# Changing a minibinder against a STAS/SEC14 domain protein

Our target is a STAS/SEC14 domain-containing protein from a Candidatus Thermofonsia Clade 1 bacterium, and our binder has 77 residues.

Target: MPIHIEWYDPENNIVLSTFIGDTELAEIEEALTTYIGFLEKSERMVHFMADMRQLGKAKGFAFSEIKLLQQFLKHPRMGYTVMIGRQPGVHFVLKVLSQLFNLRYATFGDVEEGARYLREVIRIHGL

Starting binder: MLTDEEKEAHLDRLSNGLNVLIAMIEESGKLTEDEIKALVIAIAFYMAEEVEKNDLDDDDVDELHERNRKVVERAIA

The predicted pose of the binder on its target:
């Protein structure tokens, strides 16, 4: 199971996904559907951390995932995003998504740093 | 390991590809804003694979995005 998704800090509506190894198309679709599920069930903004330090290769990408990705990013309760790890290709995609969807994101070296950032911006902005 | 000149040439090729595709999309006049965004996302994933394949770093990524920033902005304007 290459993508683990769980509440990291349910009180602050922070979700953590952990990517380990290679991913298949169906696993990415399932992950996006799960992200949308968190957003649909919450009355507040939901914030996402993606730990990509152990991410392998994605084995394809199709327009169906792009449709789900757009649904996720357009969601009215989509909050702040944090990437954990150094993946230059992922970094490029995030820059484009930020421009297309006004995605608010930051990058950190470990989960604890990312969580501290999220808790601080949540406190400052009352989210 | 790429030299600075080889990195520059690679960034030029990737940026030119995006510029051509966006120009073709704009000239067609047949795509909705959502369809244009979907194509930009698909192109971004292709470019991300090339970034990883060629071992480009975060500074190269920042430069690549800056070269294409206005083209992406026009595509969604």
């Amino acid at each position: 199971m290459p993508i683990h998704i769980e509440w990291y800090d349910p009180e602050n509506n922070i979700v953590l996904s952990t990517f380990i190894g290679d991913t298949e198309l169906a696993e990415i679709e399932e992950a996006l559907t799960t992200y949308i599920g968190f957003l649909e069930k919450s009355e507040r903004m939901v914030h996402f951390m993606a730990d990509m330090r152990q991410l392998g290769k994605a084995k394809g990408f199709a327009f169906s995932e792009i449709k789900l990705l757009q649904q996720f990013l357009k969601h009215p309760r989509m909050g702040y995003t944090v990437m954990i790890g150094r993946q230059p290709g992922v970094h490029f995609v995030l820059k484009v998504l930020s421009q297309l969807f006004n995605l608010r994101y930051a990058t950190f070296g470990d989960v604890e740093e990312g969580a501290r950032y999220l808790r601080e911006v949540i406190r400052i902005h009352g989210l | 390991m790429l030299t600075d000149e080889e990195k520059e040439a690679h960034l030029d090729r990737l940026s030119n590809g995006l510029n051509v595709l966006i120009a073709m999309i704009e000239e067609s006049g047949k795509l909705t804003e959502d369809e244009i965004k979907a194509l930009v996302i698909a192109i971004a994933f292709y470019m991300a694979e090339e970034v990883e394949k060629n071992d480009l770093d975060d500074d190269d990524v920042d430069e690549l995005h800056e070269r294409n920033r206005k083209v992406v902005e026009r595509a969604i304007a």

The site is mostly helical. One target helix runs through Pro88, Gly89, His91, Phe92, Val93, Val96, Leu97, Leu100 and Phe101, a largely hydrophobic stretch interrupted by Lys95 and Gln99. Nearby lie Ile66, Gln70 and Lys74, with Phe61 and Arg86 in loops. The binder meets this surface with its second and third helices.

Every structure and outcome we discuss is computed, and none comes from a lab measurement. Each round changes the best design so far, which we call the parent.

## Round 1: Ala48→Val and Arg69→Lys

We begin with Ala48→Val in helix 2 and Arg69→Lys in helix 3, and the pair underperforms in silico. Both positions keep their partners: Val48 lies against target Gly89, and Lys69 retains a backbone hydrogen bond with target Gln99. However, binder Glu52 loses its hold on Gly89. A branched valine may disturb that close approach, though we cannot separate the two changes. We keep the starting design.

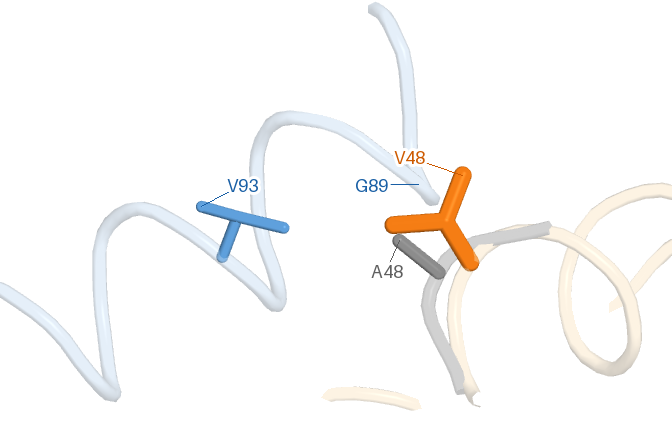
Ala48→Val beside target Gly89 and Val93, with the old side chain gray, the new one orange and target residues blue. Throughout, dashed lines are the polar contacts of just the one model drawn; some don't hold up in repeat predictions, and the text doesn't count them.

## Round 2: Asp58→Asn

With Asp58→Asn, in helix 3, predicted binding is much stronger. The aspartate forms a salt bridge with target Arg86 and a hydrogen bond with His91. The asparagine instead bonds to the Arg86 backbone and rests against His91. An amide can donate hydrogen bonds and costs less to pull out of water than a carboxylate, which may outweigh the lost salt bridge. This becomes the parent.

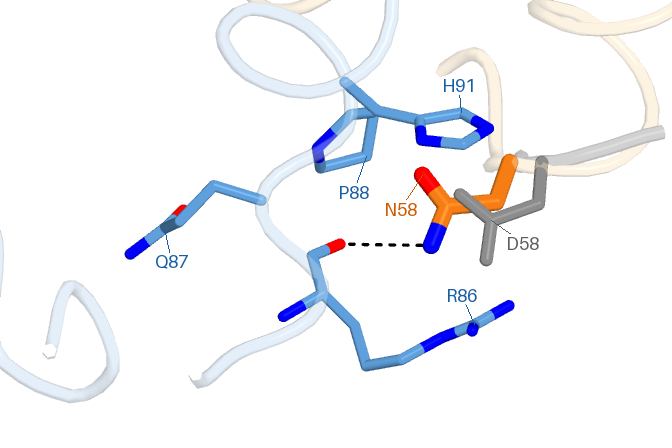
Asp58→Asn with target Arg86, Gln87, Pro88 and His91.

## Round 3: Phe45→Leu

Phe45→Leu, in helix 2, leaves predicted binding about where it was. Leucine reaches the same target residues as phenylalanine: Phe61, Ile66 and Val93. This hydrophobic patch apparently does not require an aromatic partner. The parent keeps Phe45.

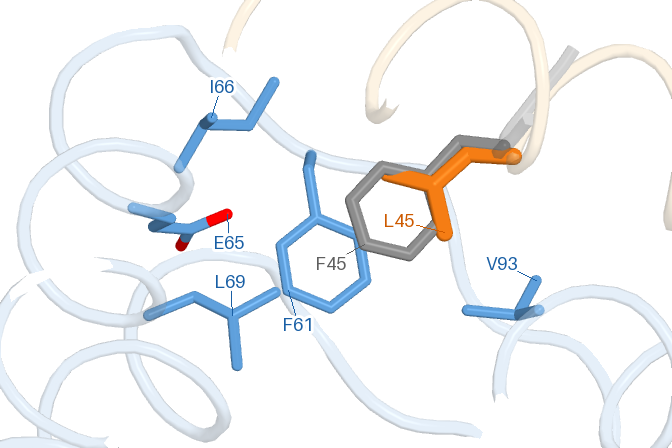
Phe45→Leu among target Phe61, Glu65, Ile66, Leu69 and Val93.

## Round 4: Glu52→Phe

Near the end of helix 2, Glu52→Phe brings a large predicted loss. Glutamate hydrogen-bonds to the backbone of target Gly89. Phenylalanine touches Gly89 and Pro88 but cannot make that bond. The binder shifts, and its Asn58 loses both Arg86 and His91. Exposed backbone at the start of a target helix probably suits a polar partner better than a bulky ring. Glu52 stays.

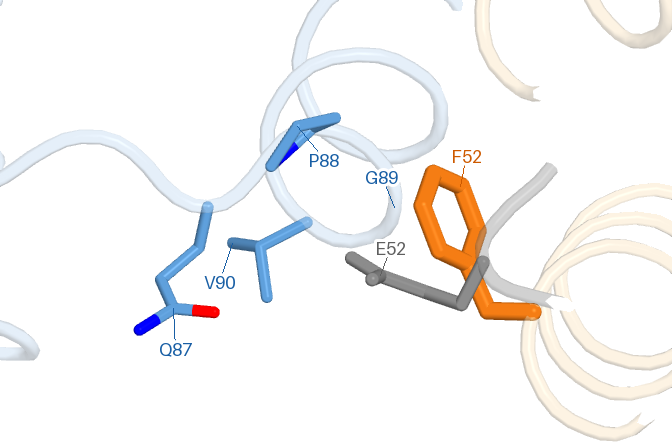
Glu52→Phe beside target Gln87, Pro88, Gly89 and Val90.

## Round 5: Val40→Thr and Ile76→Phe

Combining Val40→Thr in helix 2 with Ile76→Phe in helix 3 gives a far poorer predicted binder. Both positions touch target Leu100 before and after, but binder Lys37 loses its hydrogen bond to the Leu100 backbone, and Asn58 its bond to Arg86. A hydroxyl beside the leucine may be unfavorable, or the larger ring may crowd it. We cannot tell which, and neither is kept.

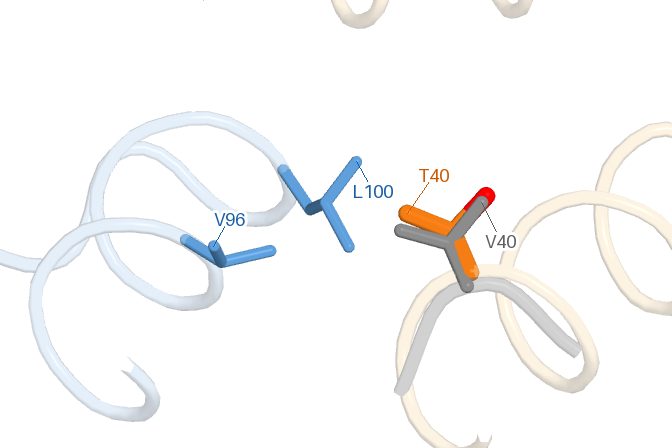
Val40→Thr with target Val96 and Leu100.

## Round 6: Leu64→Thr

After Leu64→Thr, in helix 3, the design is predicted to bind much worse. Leucine lies against target Phe92, whereas threonine makes no lasting contact with the target. The same Lys37 and Asn58 hydrogen bonds disappear. The shorter, more polar side chain probably leaves the ring poorly covered, so we stay with Leu64.

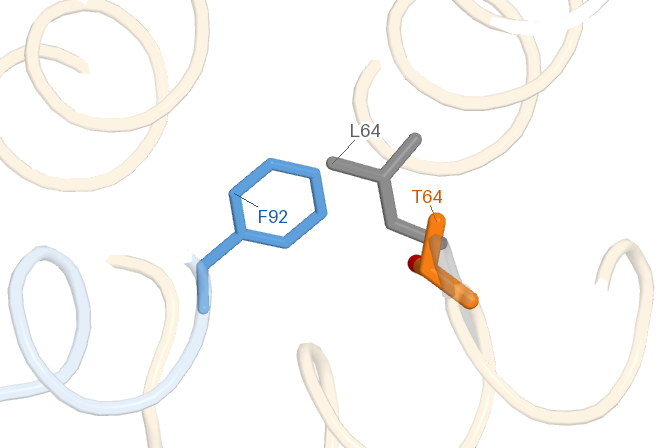
Leu64→Thr facing target Phe92.

## Round 7: Ile41→Val

Ile41→Val, in helix 2, is roughly neutral in silico. Isoleucine touches target Ile66, Gln70, Leu97, Leu100 and Phe101. Valine gives up Gln70 and Leu100 but picks up Phe61, while binder Ala38 and Ala44 gain hydrophobic contacts. Those adjustments may compensate for the missing carbon. The parent is unchanged.

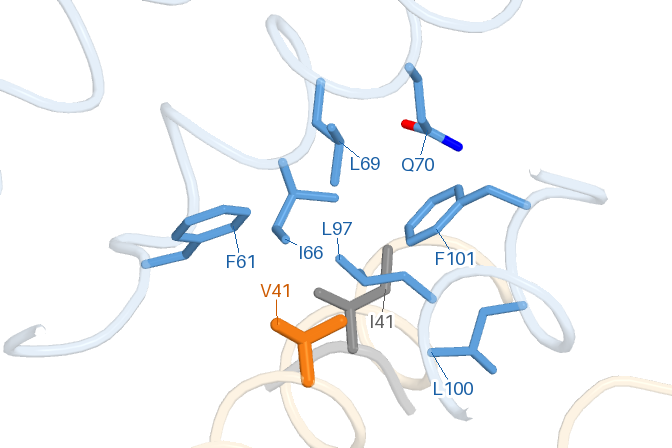
Ile41→Val among target Phe61, Ile66, Leu69, Gln70, Leu97, Leu100 and Phe101.

## Round 8: Ala48→Glu

Back in helix 2, Ala48→Glu makes little difference to predicted binding. Glutamate keeps the contact with target Gly89 and extends to Val93, so this position has room for a longer, flexible side chain. Binder Asn58 loses its bond to Arg86, which suggests that this bond alone does not explain round 2. We retain Ala48.

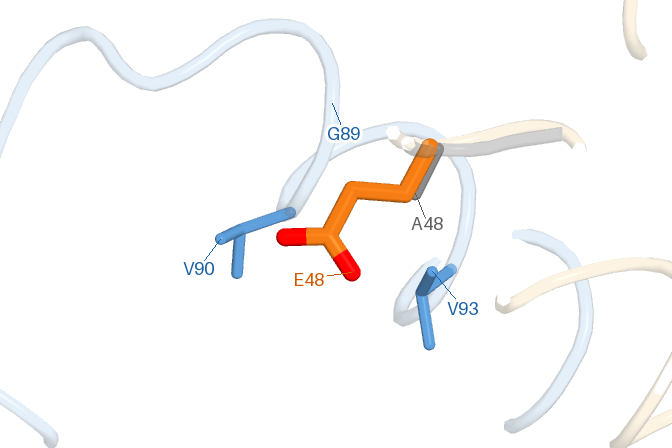
Ala48→Glu beside target Gly89, Val90 and Val93.

## Round 9: Val72→Ile

The design with Val72→Ile, in helix 3, outperforms the parent in silico. Both side chains lie against target Gln99, so the contacts offer no clear explanation. The extra carbon may fit more snugly along the glutamine, or it may steady the binder's helix. We carry Ile72 forward.

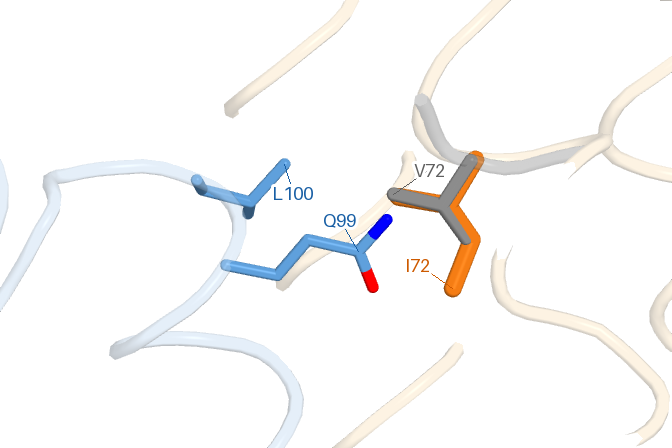
Val72→Ile with target Gln99 and Leu100.

## Round 10: Leu64→Met and Ile72→Ser

Making Leu64→Met and Ile72→Ser together in helix 3 leaves predicted binding far weaker. Methionine only grazes target Phe92, and serine no longer holds on to Gln99. Binder Lys37 and Ile41 also lose touch with Leu100. Helix 3 seems to give up hydrophobic support in two places, though we cannot apportion the loss. Both changes are dropped.

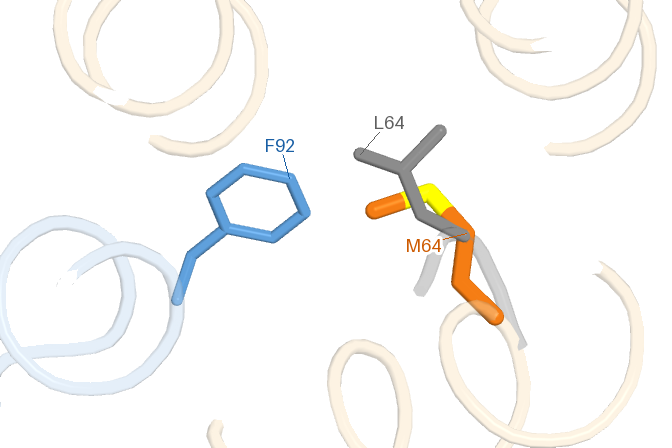
Leu64→Met facing target Phe92.

## Round 11: Ile72→Leu

With Ile72→Leu, the design is predicted to bind about as well as the parent. Leucine preserves the helix 3 contact with target Gln99, although binder Lys37 and Ile41 pack less closely against Leu100. Since leucine matches isoleucine and valine trails it, hydrophobic size may matter more here than branching. Ile72 remains.

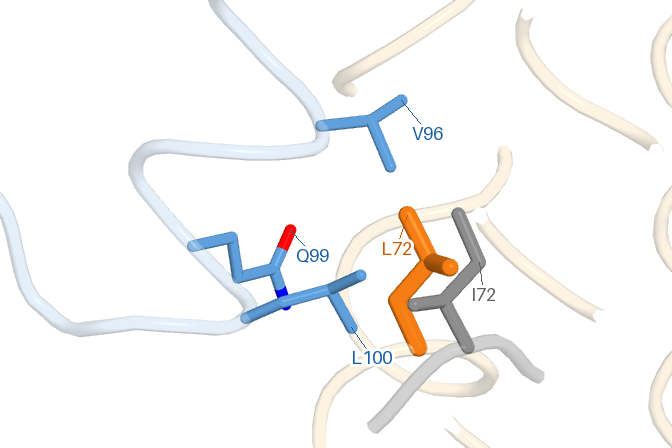
Ile72→Leu with target Val96, Gln99 and Leu100.

## Round 12: Leu39→Phe

In helix 2, Leu39→Phe produces no clear predicted gain or loss. Either side chain touches target Phe63, and no other contact changes. Pairing two aromatic rings seems to add nothing over the leucine, which we keep.

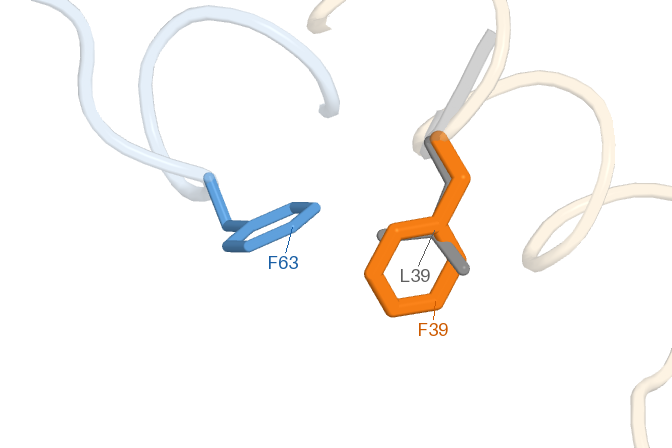
Leu39→Phe beside target Phe63.

## Round 13: Met47→Ala and Glu49→Lys

Met47→Ala and Glu49→Lys, both in helix 2, together make a better predicted binder. Alanine still touches target Phe92, and binder Leu18, from helix 1, and His65 now contact that ring too. Position 49 stays marginal, brushing target Ala58 as glutamate and Gly60 as lysine. Removing methionine may let Phe92 settle between the binder's helices, but the charge reversal could also contribute. Both changes enter the parent.

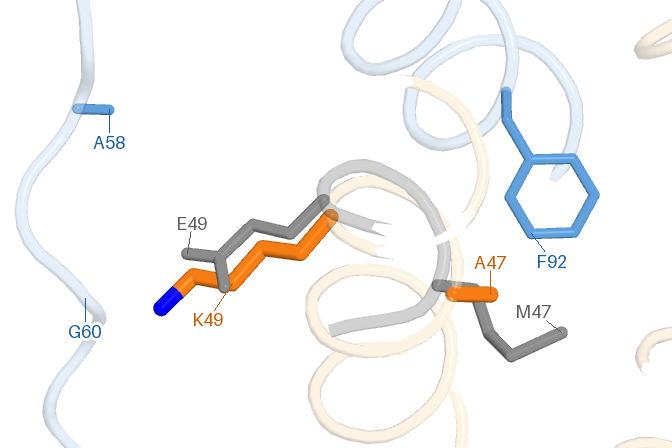
Met47→Ala and Glu49→Lys with target Ala58, Gly60 and Phe92.

## Round 14: Val51→Phe

Val51→Phe, in helix 2, underperforms in silico by a wide margin. Valine sits against target Pro88 and Gly89. Phenylalanine keeps both and adds Phe92, but neighboring binder Glu52 loses its hydrogen bond and its packing with Gly89. As in round 4, a ring seems to disrupt the fit at the start of the target helix, despite adding contacts. We keep Val51.

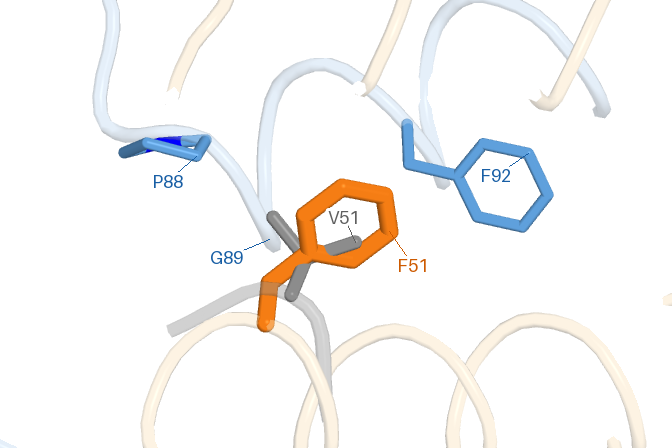
Val51→Phe with target Pro88, Gly89 and Phe92.

## Round 15: Val61→Tyr

For Val61→Tyr, in helix 3, we see a large predicted loss. Valine fits among target Pro88, His91 and Phe92, and tyrosine trades His91 for Gly89. Binder Leu18 and Ala47 lose Phe92, and Val51 loses Pro88. The larger side chain probably wedges those neighbors away from the target. Val61 is retained.

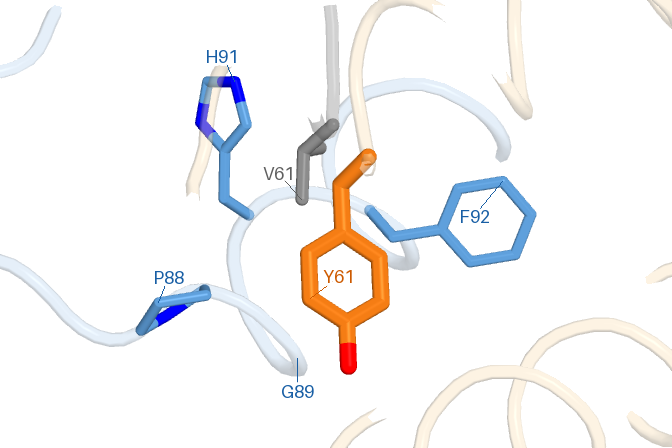
Val61→Tyr among target Pro88, Gly89, His91 and Phe92.

## Round 16: Glu73→Gly

Glu73→Gly, late in helix 3, comes out level with the parent in silico. Both residues only skim target Gln99, so the glutamate probably contributes little to the interface. Glycine generally destabilizes helices, but no penalty is evident here. The parent keeps Glu73.

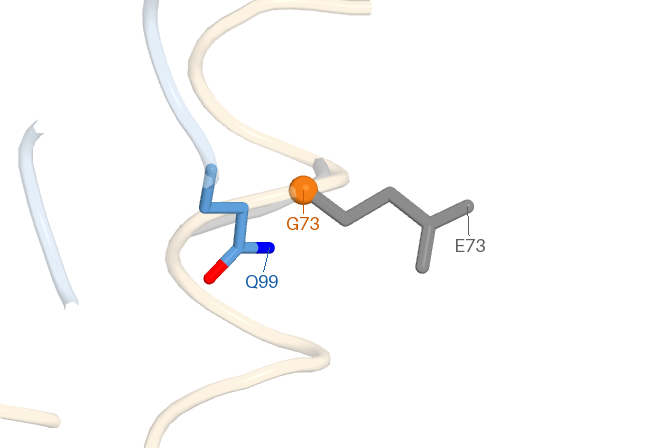
Glu73→Gly near target Gln99.

## Round 17: Phe45→Ile

Predicted binding holds steady with Phe45→Ile in helix 2. In this parent, phenylalanine touches target Phe61 and Val93, while isoleucine keeps only Phe61. Taken with round 3, this suggests the patch accepts hydrophobic side chains of several shapes. Phe45 stays.

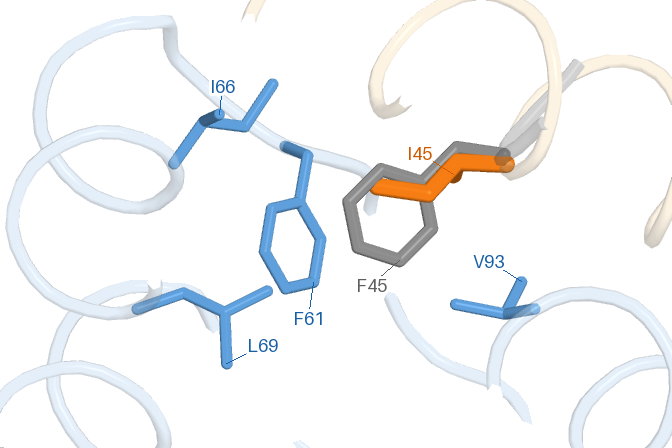
Phe45→Ile among target Phe61, Ile66, Leu69 and Val93.

## The resulting design

The best design is the one from round 13, carrying Met47→Ala, Glu49→Lys, Asp58→Asn and Val72→Ile. Its modelled interface is confident, and it is predicted to bind far better than the starting design.

Final binder: MLTDEEKEAHLDRLSNGLNVLIAMIEESGKLTEDEIKALVIAIAFYAAKEVEKNDLDNDDVDELHERNRKVIERAIA

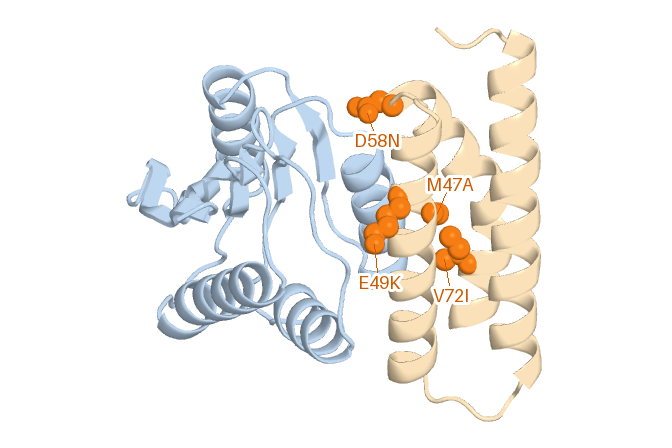
The whole final complex, with the target pale blue, the binder pale orange and side chains that differ from the start as orange spheres.

## What this target wants from a binder

The predictions favor a close hydrophobic fit around target Phe92, supplied by binder Leu18, Ala47, Val61 and Leu64. Position 64 does best with leucine. Alanine at 47 is favored, but is tried only alongside Lys49.

Near target Pro88, Gly89 and His91, they favor compact valines at binder positions 51 and 61, and a glutamate at 52 that can bond to the target backbone. An aromatic ring at any of these positions brings a large predicted loss. At binder position 58, neutral asparagine is strongly preferred to aspartate, even though aspartate can form a salt bridge.

Toward target Gln99 and Leu100, the predictions favor isoleucine or leucine at binder position 72, and keeping Val40 and Ile76, which are changed only as a pair. Binder positions 39, 41 and 45 tolerate the hydrophobic swaps we see here, while 48 accepts glutamate and 73 glycine, all without predicted benefit.

The main things to avoid are bulk at the start of the target's Pro88 helix and short polar side chains where the binder covers Phe92.